# Reshaping a minibinder against a spikemoss leucine-rich repeat protein

The binder covers an exposed strand edge and the largely hydrophobic patch beside it on its target, the leucine-rich repeat-containing N-terminal plant-type domain-containing protein of Selaginella moellendorffii.

Target sequence: MSRIDGYSLKDAQALVAFRATVWYDPLNIFASWHVTGVVGEHACNFKGVECDRNLYRIKYVDISGCQLRGIVPAVLGNITLAWGFNLSNNEFMGPIPRGFGRMPNLKYLDLSNNLLTGKEHLQHADLTISWQEACLPMLVGCVT

Starting minibinder, 63 residues: GVDLKDKRPVLTFWLKNGKPWVNVFIYEKGAKKPSEPYTFELDKSTTNILLLADETFELLNKL

Co-folded model of the target and the binder:
């Protein structure tokens, strides 16, 4: 078994754990977010997910505008190659997870228009942050 | 400090001469066009967007 195969499954398992912390999904966004735990599985066909085409590692997740209610869990920090997350325009609540701060490649994070709270030094969680040259994929959330 | 209650800040980072810089565009509730941006040179030598955001909010609080 290769390290690359194990990481693609680990990425997918982090998203399945995210699904487990979302208790209201009226548009059934997460219907495709499942794995059985078999080495070699990946999340690249999950709705809202784009992967690196060579490694099958998650680069970008866009589930914006999907009327989701839940918690954004720290386990998302295990998606170590991710460039960006667009979680905007939902009803996510709770704190911004520390996991985002440990993601070395993260260049885009849109948490705007949610019910998130700042807990430590982030006094305001209704925000969008990005590097200026970030080039986002053409993934489309539930509202376009 | 800058009051961000009921407002939506958008932070955009770039590097100039190896130092991170930030523009903060603030949207009022329901606005489609932001205010004039706040611009800062940041002290942290990192590319971690959450650490840079923390510094940015500290600077906005000191205004």
């Amino acid at each position: 078994m290769s390290r690359i195969d194990g990481y693609s499954l680990k990425d997918a398992q982090a998203l399945v754990a995210f699904r487990a912390t979302v208790w209201y999904d009226p548009l059934n966004i997460f219907a495709s977010w499942h794995v059985t735990g078999v080495v070699g599985e990946h999340a690249c066909n999950f709705k809202g997910v784009e992967c690196d085409r060579n490694l099958y590692r998650i680069k970008y997740v866009d589930i914006s505008g999907c009327q989701l209610r839940g918690i954004v869990p720290a386990v998302l920090g295990n998606i170590t190659l991710a460039w960006g997350f667009n979680l905007s325009n939902n009803e996510f609540m709770g704190p911004i997870p520390r996991g985002f701060g440990r993601m070395p490649n993260l260049k885009y994070l849109d948490l705007s228009n949610n019910l998130l709270t700042g807990k430590e030094h982030l006094q305001h969680a209704d925000l969008t942050i990005s590097w200026q040259e970030a080039c986002l994929p053409m993934l489309v959330g539930c509202v376009t | 400090g800058v009051d961000l209650k009921d407002k939506r800040p958008v932070l955009t980072f770039w590097l100039k001469n190896g130092k991170p810089w930030v523009n903060v565009f603030i949207y009022e509730k329901g606005a489609k066009k932001p205010s004039e941006p706040y611009t800062f040179e940041l002290d942290k030598s990192t590319t971690n967007i959450l650490l840079l955001a923390d510094e940015t909010f500290e600077l906005l609080n000191k205004l």

The structures, and every verdict on whether binding rises, falls or holds, are computed rather than measured.

At the start, the binder's first strand pairs with the target's edge, with P9, L11 and F13 making backbone hydrogen bonds to target T128, S130 and Q132. The binder's helix lies alongside, setting I49, L50, A53 and F57 against a surface that includes target F100, L106, L122, L127, I129 and W131. Throughout, residues numbered above 63 belong to the target.

## Round 1: T to I at position 12, L to F at position 50

Once I12 and F50 are in the sequence, predicted affinity is higher. On the helix, L50 touches target F100, G101 and L122; the larger phenylalanine keeps those and reaches I96 and L109. On the strand, isoleucine retains threonine's contact with target Q132 and adds C135 and L139. Binder V10 also picks up L139 and V140, and F25 meets V140, while F13 loses I129.

Both substitutions plausibly bury more nonpolar surface, though their contributions cannot be separated. The pair is carried forward as the running best.

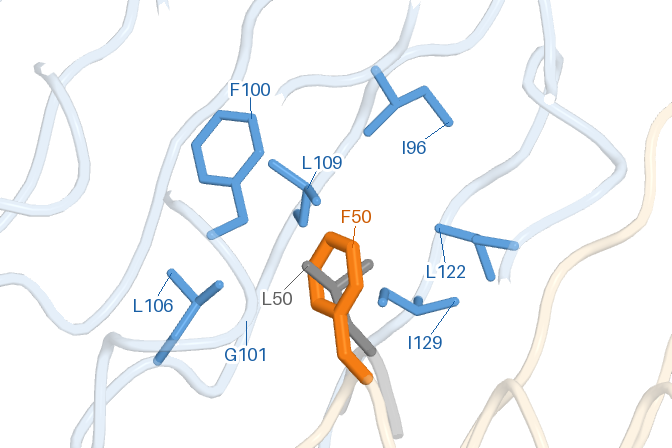
L to F at position 50 among target I96, F100, L109 and L122, with the old side chain gray, the new one orange and target residues blue. The close-ups each come from a single predicted structure, whose polar contacts are dashed; the text counts only contacts that most of the models share.

## Round 2: L to P at position 11, A to S at position 53

Computed affinity following these substitutions turns out far lower, and no reliable bound arrangement emerges. Binder L11 hydrogen-bonds through its backbone to target T128 and S130, and proline lacks the amide hydrogen that such pairing needs. Serine also brings a hydroxyl to where helix residue A53 meets the nonpolar target I129.

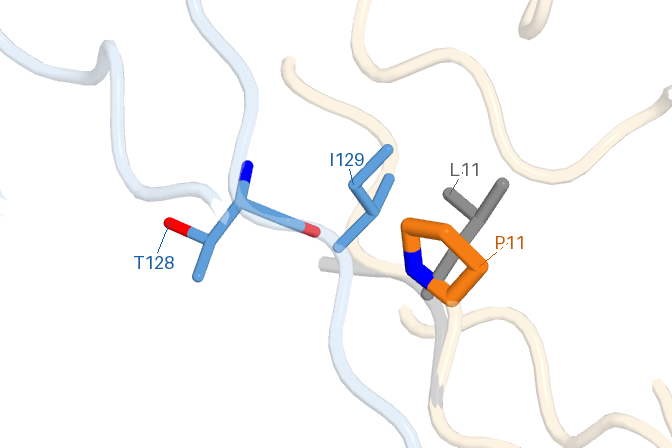
L to P at position 11, overlaid on the earlier pose beside target T128 and I129.

## Round 3: L to I at position 4, P to K at position 20

Predicted binding by this variant trails the running best badly, with no convincing placement on the target. Binder L4 rests on target H124 from a loop, and P20, in the second strand, only grazes W131. Such modest contacts do not explain so large a loss.

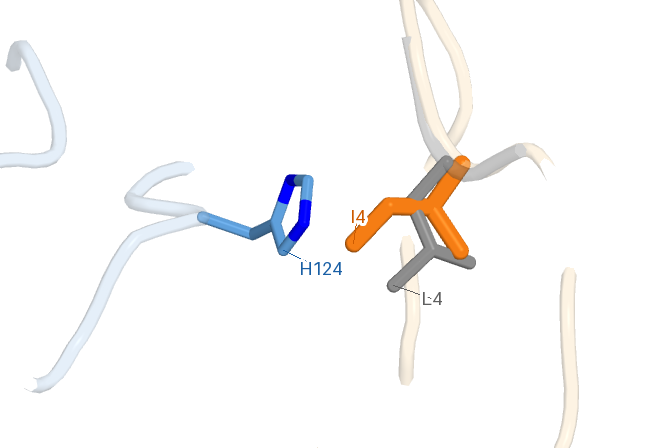
L to I at position 4, superimposed on the earlier pose near target H124.

## Round 4: V to A at position 10, L to E at position 11

The binder takes A10 and E11, and its modelled affinity falls sharply, leaving the docking uncertain. In the running best, V10 touches target T128, L139 and V140, while L11 lies against I129. Alanine would cover less surface and glutamate would put charge against a hydrophobic side chain, so both could undermine the paired strand.

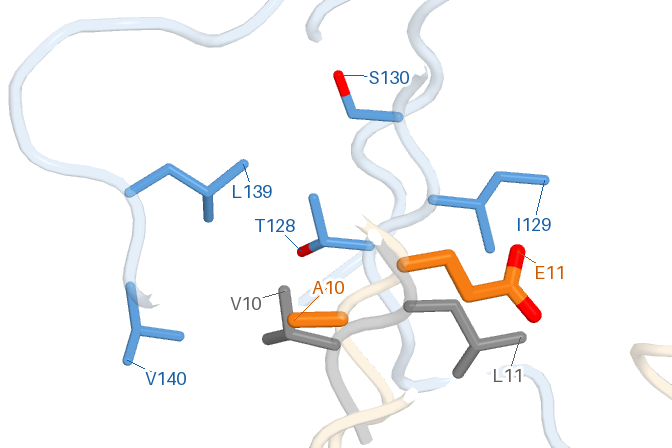
V to A at position 10 and L to E at position 11, overlaid on the earlier pose with target T128, I129, L139 and V140.

## Round 5: I to Q at position 12, I to P at position 49, D to M at position 54

The binder with these three substitutions should bind far less avidly than the running best. It gives no trustworthy complex, so only the old contacts guide us. Glutamine makes position 12 polar beside target C135 and L139. On the helix, I49 touches target L106, K107, I129 and W131, whereas D54 merely brushes H121 and L122. The loss cannot be assigned to any one change.

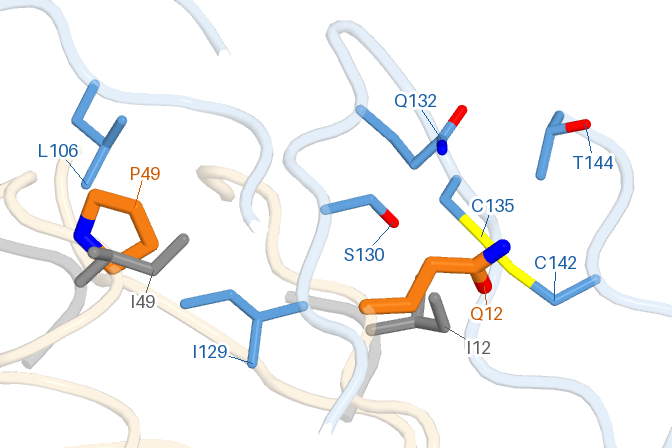
I to Q at position 12 and I to P at position 49, with target L106, I129, Q132 and C135.

## Round 6: P to A at position 9, D to P at position 54, F to Y at position 57

With A9, P54 and Y57 in place, expected affinity is much lower and the binding mode is unresolved. Binder P9 contacts target L127 and pairs with T128, while F57 covers L122, H124 and L127. Although D54 hardly meets the target, a mid-helix proline could distort the whole helical face. The two other changes may contribute.

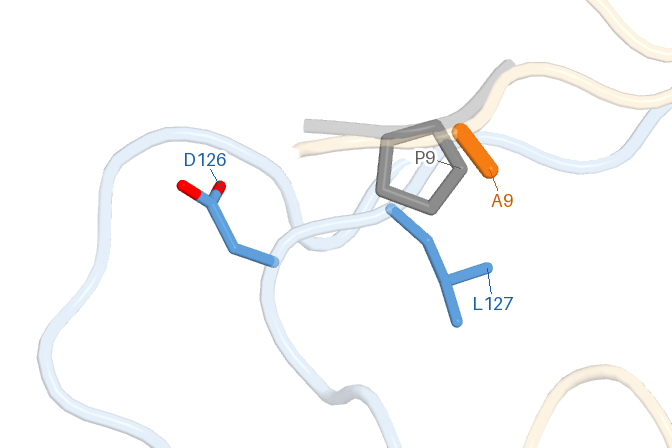
P to A at position 9, laid onto the earlier pose beside target D126 and L127.

## Round 7: L to M at position 4, F to L at position 13, I to M at position 49

Predicted affinity after these changes comes out far lower, without a dependable pose. Leucine could preserve the backbone bonds of binder F13, but removes its aromatic contact with target W131. Flexible methionines replace L4, against target H124, and I49, against the patch around L106 and I129. Staying hydrophobic is apparently not enough.

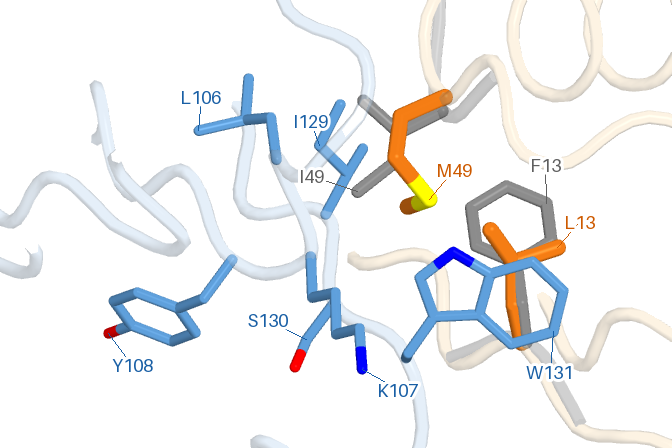
I to M at position 49 and F to L at position 13, overlaid on the earlier pose near target L106, I129 and W131.

## Round 8: R to E at position 8, I to F at position 49, F to L at position 50

Modelled binding by this variant lags far behind the running best, and its placement is unclear. Binder R8 lies against target S112 and D126, so glutamate may be repelled by the aspartate. On the helix, position 49 gains a bulky ring, while position 50 gives up the ring that reaches target I96 and L109.

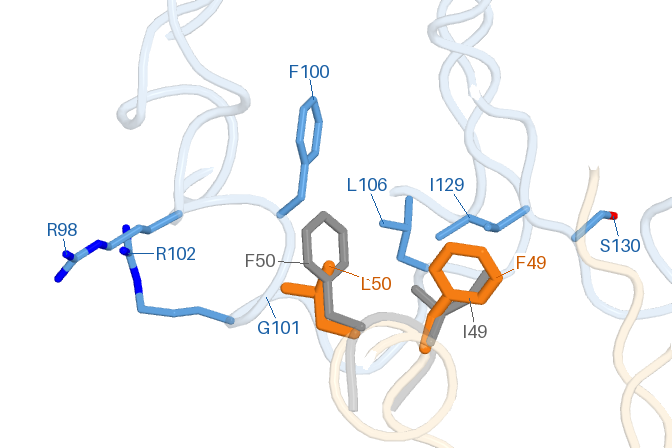
I to F at position 49 and F to L at position 50, superimposed on the earlier pose with target F100, L106 and I129.

## Round 9: Y to V at position 27, I to E at position 49

V27 and E49 enter the binder, and its computed affinity drops steeply, with no credible complex. Glutamate at 49 might reach target K107, but would probably bury its charge among L106, I129 and W131. Shortening Y27, in the second strand, may also cost its contact with target V140.

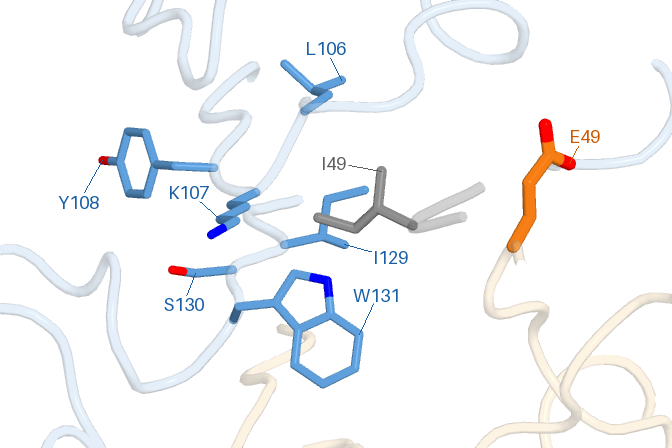
I to E at position 49, laid onto the earlier pose among target L106, K107, I129 and W131.

## Round 10: F to L at position 25, T to M at position 47, F to Y at position 50

This variant is expected to bind much less avidly than the running best, and it finds no settled pose. Tyrosine would push a hydroxyl into the nonpolar pocket around target I96 and L109. That is only one candidate, since binder F25 touches target V140 and G141, and loop residue T47 both rests on W131 and hydrogen-bonds to it.

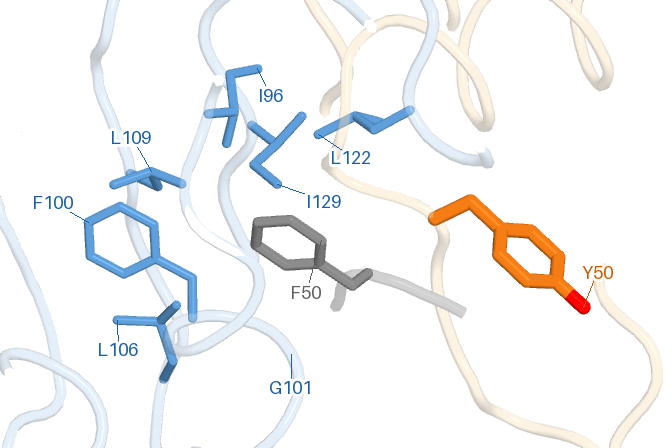
F to Y at position 50, overlaid on the earlier pose among target I96, F100, L109 and L122.

## Round 11: P to I at position 9, W to Y at position 14

Once I9 and Y14 are present, predicted affinity is far higher. Isoleucine keeps proline's contacts with target L127 and T128, adds packing against H124 and forms a new backbone hydrogen bond with D126. Unlike proline it has an amide hydrogen to donate, which probably lets the strand pairing extend.

Further along that strand, Y14 sits against target Q132, which W14 only skims, and binder L11 gains L127. Either substitution may contribute, and both join I12 and F50 in the running best.

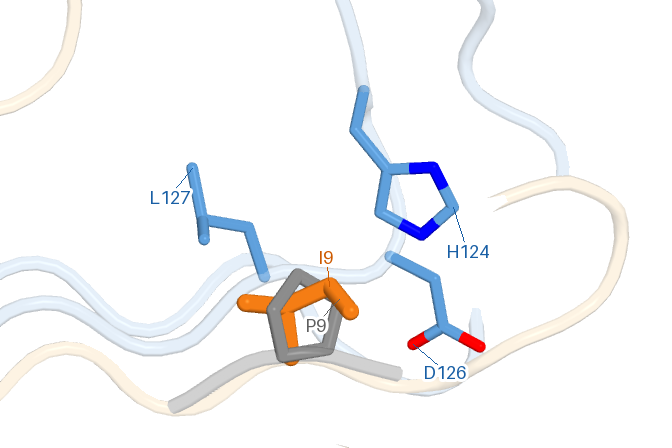
P to I at position 9 beside target H124, D126 and L127.

## Round 12: N to D at position 48, I to F at position 49

Computed affinity following this pair turns out far lower, with no reliable docking. Binder N48, just before the helix, hydrogen-bonds to the backbone of target M103, and aspartate cannot replace it as a donor. I49 now fits among target L106, K107, Y108, L109, I129 and W131, where a phenyl ring may be too large.

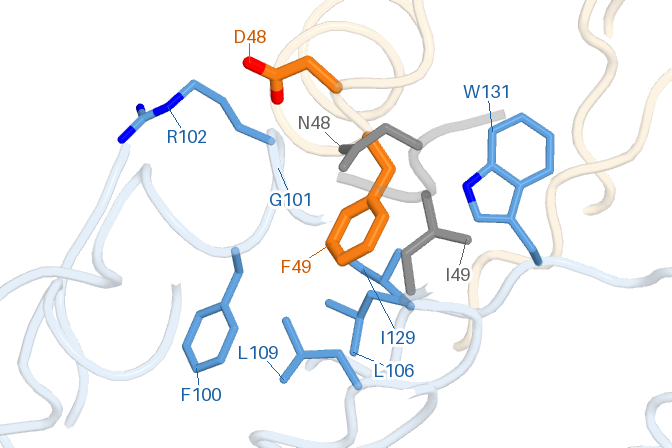
N to D at position 48 and I to F at position 49, with target G101, L106, I129 and W131.

## Round 13: K to Y at position 7, L to Y at position 11, I to Y at position 49

Predicted binding by the triple tyrosine variant falls far short of the running best, and its pose is doubtful. Binder K7 bonds to target H124 through its backbone, which tyrosine could also do. Crowding seems likelier, either where L11 meets target L127 and I129 or in the close quarters around I49.

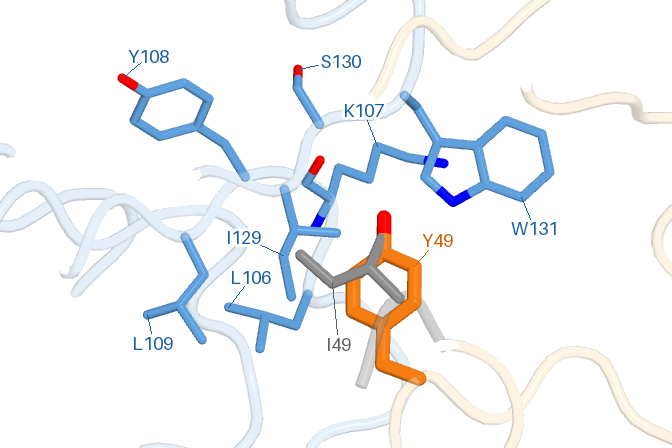
I to Y at position 49, superimposed on the earlier pose among target L106, Y108, I129 and W131.

## Round 14: R to M at position 8, F to Y at position 13

The binder's first strand takes M8 and Y13, and modelled affinity plunges, leaving no well-defined complex. Methionine removes the positive charge beside target D126, and tyrosine adds a hydroxyl to the ring lying against W131. Either could matter, but the contacts do not say which.

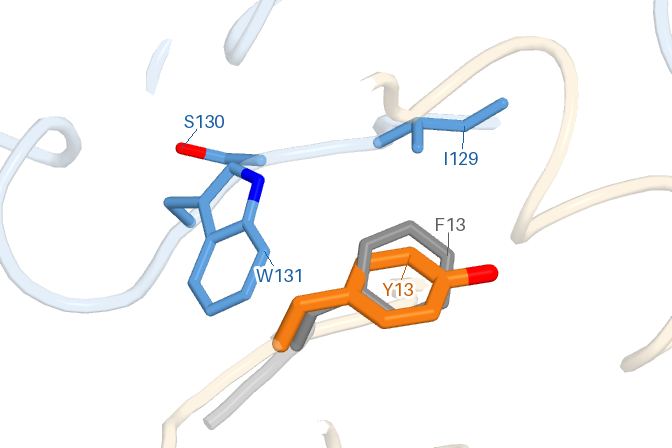
F to Y at position 13 beside target I129, S130 and W131.

## Round 15: R to Q at position 8, I to L at position 12

The binder with Q8 and L12 should bind far less avidly than the running best. Here the new contacts can be read. Glutamine stays on target D126 but loses S112, and leucine trades Q132, C135 and L139 for V143. Binder V10 also loses L139 and V140, and F25 loses V140. Charge at position 8 or branching at position 12 may therefore matter.

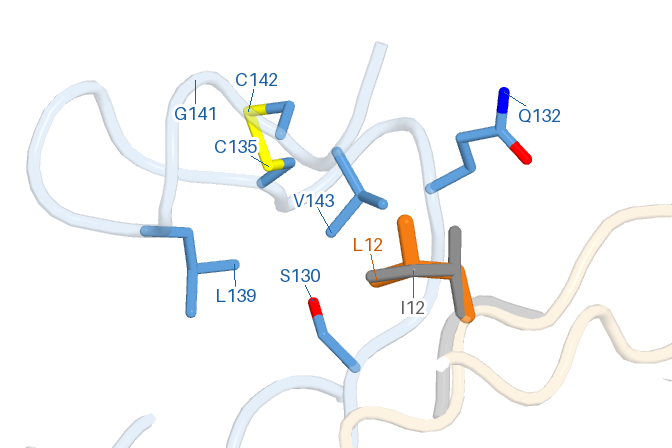
I to L at position 12, with target Q132, C135, L139 and V143.

## Round 16: L to M at position 11, F to Y at position 25, I to P at position 49

With M11, Y25 and P49 in the sequence, predicted affinity is higher. Methionine preserves leucine's strand pairing and its contacts with target L127 and I129. Y25 leaves target V140 and G141 and only grazes T144. Proline keeps L106, K107, I129 and W131 but releases Y108 and L109. Nearby, binder N48 gains a hydrogen bond to the backbone of target F100, and L51 meets G101. Meanwhile V10 loses L139 and V140, and I12 loses C135.

Proline often suits a helix's first turn and may help seat this one, though its effect is not isolated. Its presence here suggests that the round 5 loss came from the accompanying substitutions or the earlier background. All three changes are carried forward.

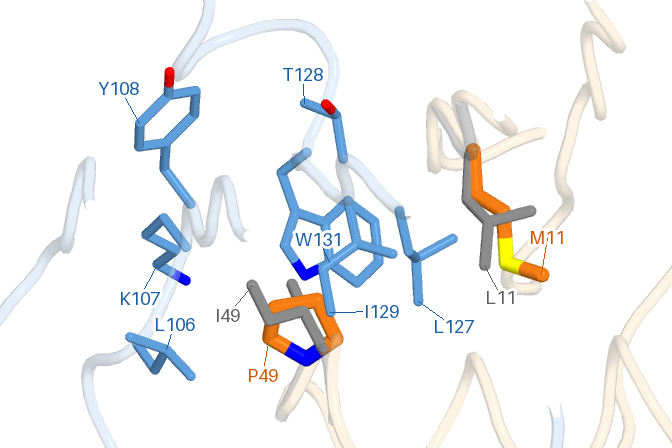
I to P at position 49 and L to M at position 11, with target L106, L127, I129 and W131.

## Round 17: I to V at position 9, N to D at position 48, F to L at position 50

Expected affinity after these substitutions turns out much lower, with no convincing bound structure. Each looks conservative, yet each removes something. Valine offers less to target H124 and L127, aspartate cannot donate hydrogen bonds to the backbone of F100 and M103, and leucine probably underfills the pocket lined by I96 and L109.

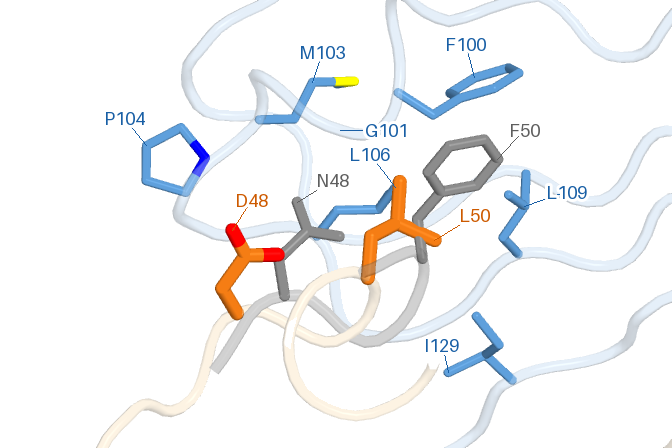
F to L at position 50 and N to D at position 48, with target F100, G101, M103 and L109.

## Round 18: I to Y at position 9, Y to I at position 14, F to S at position 50

Computed binding by this variant trails the running best by a wide margin, and its position is uncertain. Small, polar serine would leave the hydrophobic pocket around binder F50 largely empty. Tyrosine at 9 may crowd target H124 and L127, and isoleucine at 14 may alter the contact with Q132.

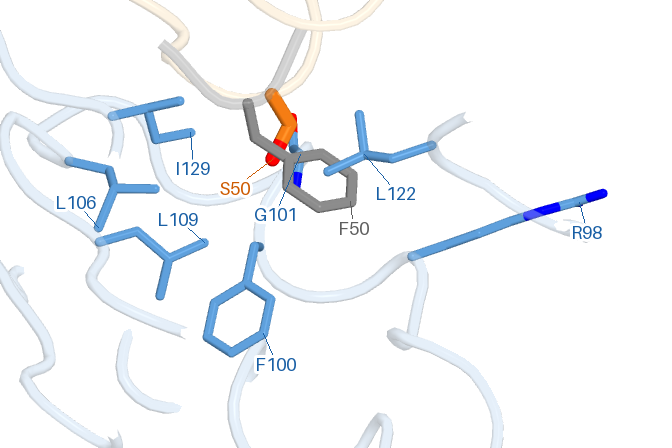
F to S at position 50, overlaid on the earlier pose among target F100, L109 and L122.

## The final design and what the target wants

The best design is that of round 16, predicted to bind far better than the start and with a confidently modelled interface. It carries I9, M11, I12, Y14, Y25, P49 and F50.

Final sequence: GVDLKDKRIVMIFYLKNGKPWVNVYIYEKGAKKPSEPYTFELDKSTTNPFLLADETFELLNKL

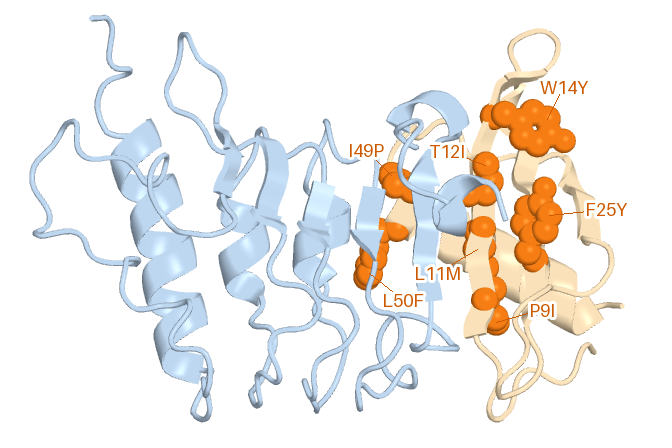
The whole final complex, with the target pale blue, the binder pale orange and side chains that differ from the start as orange spheres.

The predictions favor a binder strand paired with target D126 through Q132, using backbone bonds from positions 9, 11 and 13. The preferred side chains there are hydrophobic: isoleucine at 9 and 12, leucine or methionine at 11, and phenylalanine at 13 against target W131. Arginine at 8 sits beside target D126, and tyrosine at 14 against Q132.

Around the helix, they favor a hydrogen-bond donor such as asparagine at 48, a compact nonpolar residue such as proline or isoleucine at 49, and phenylalanine at 50 in the pocket of target I96, F100, L109 and L122. Binder A53 and F57 complete that face.

They disfavor variants with proline within the paired strand or mid-helix, acidic residues at 8, 11, 48 or 49, aromatic rings at 49, or smaller or more polar residues at 50. Because every round combines substitutions, these preferences remain inferences about individual positions.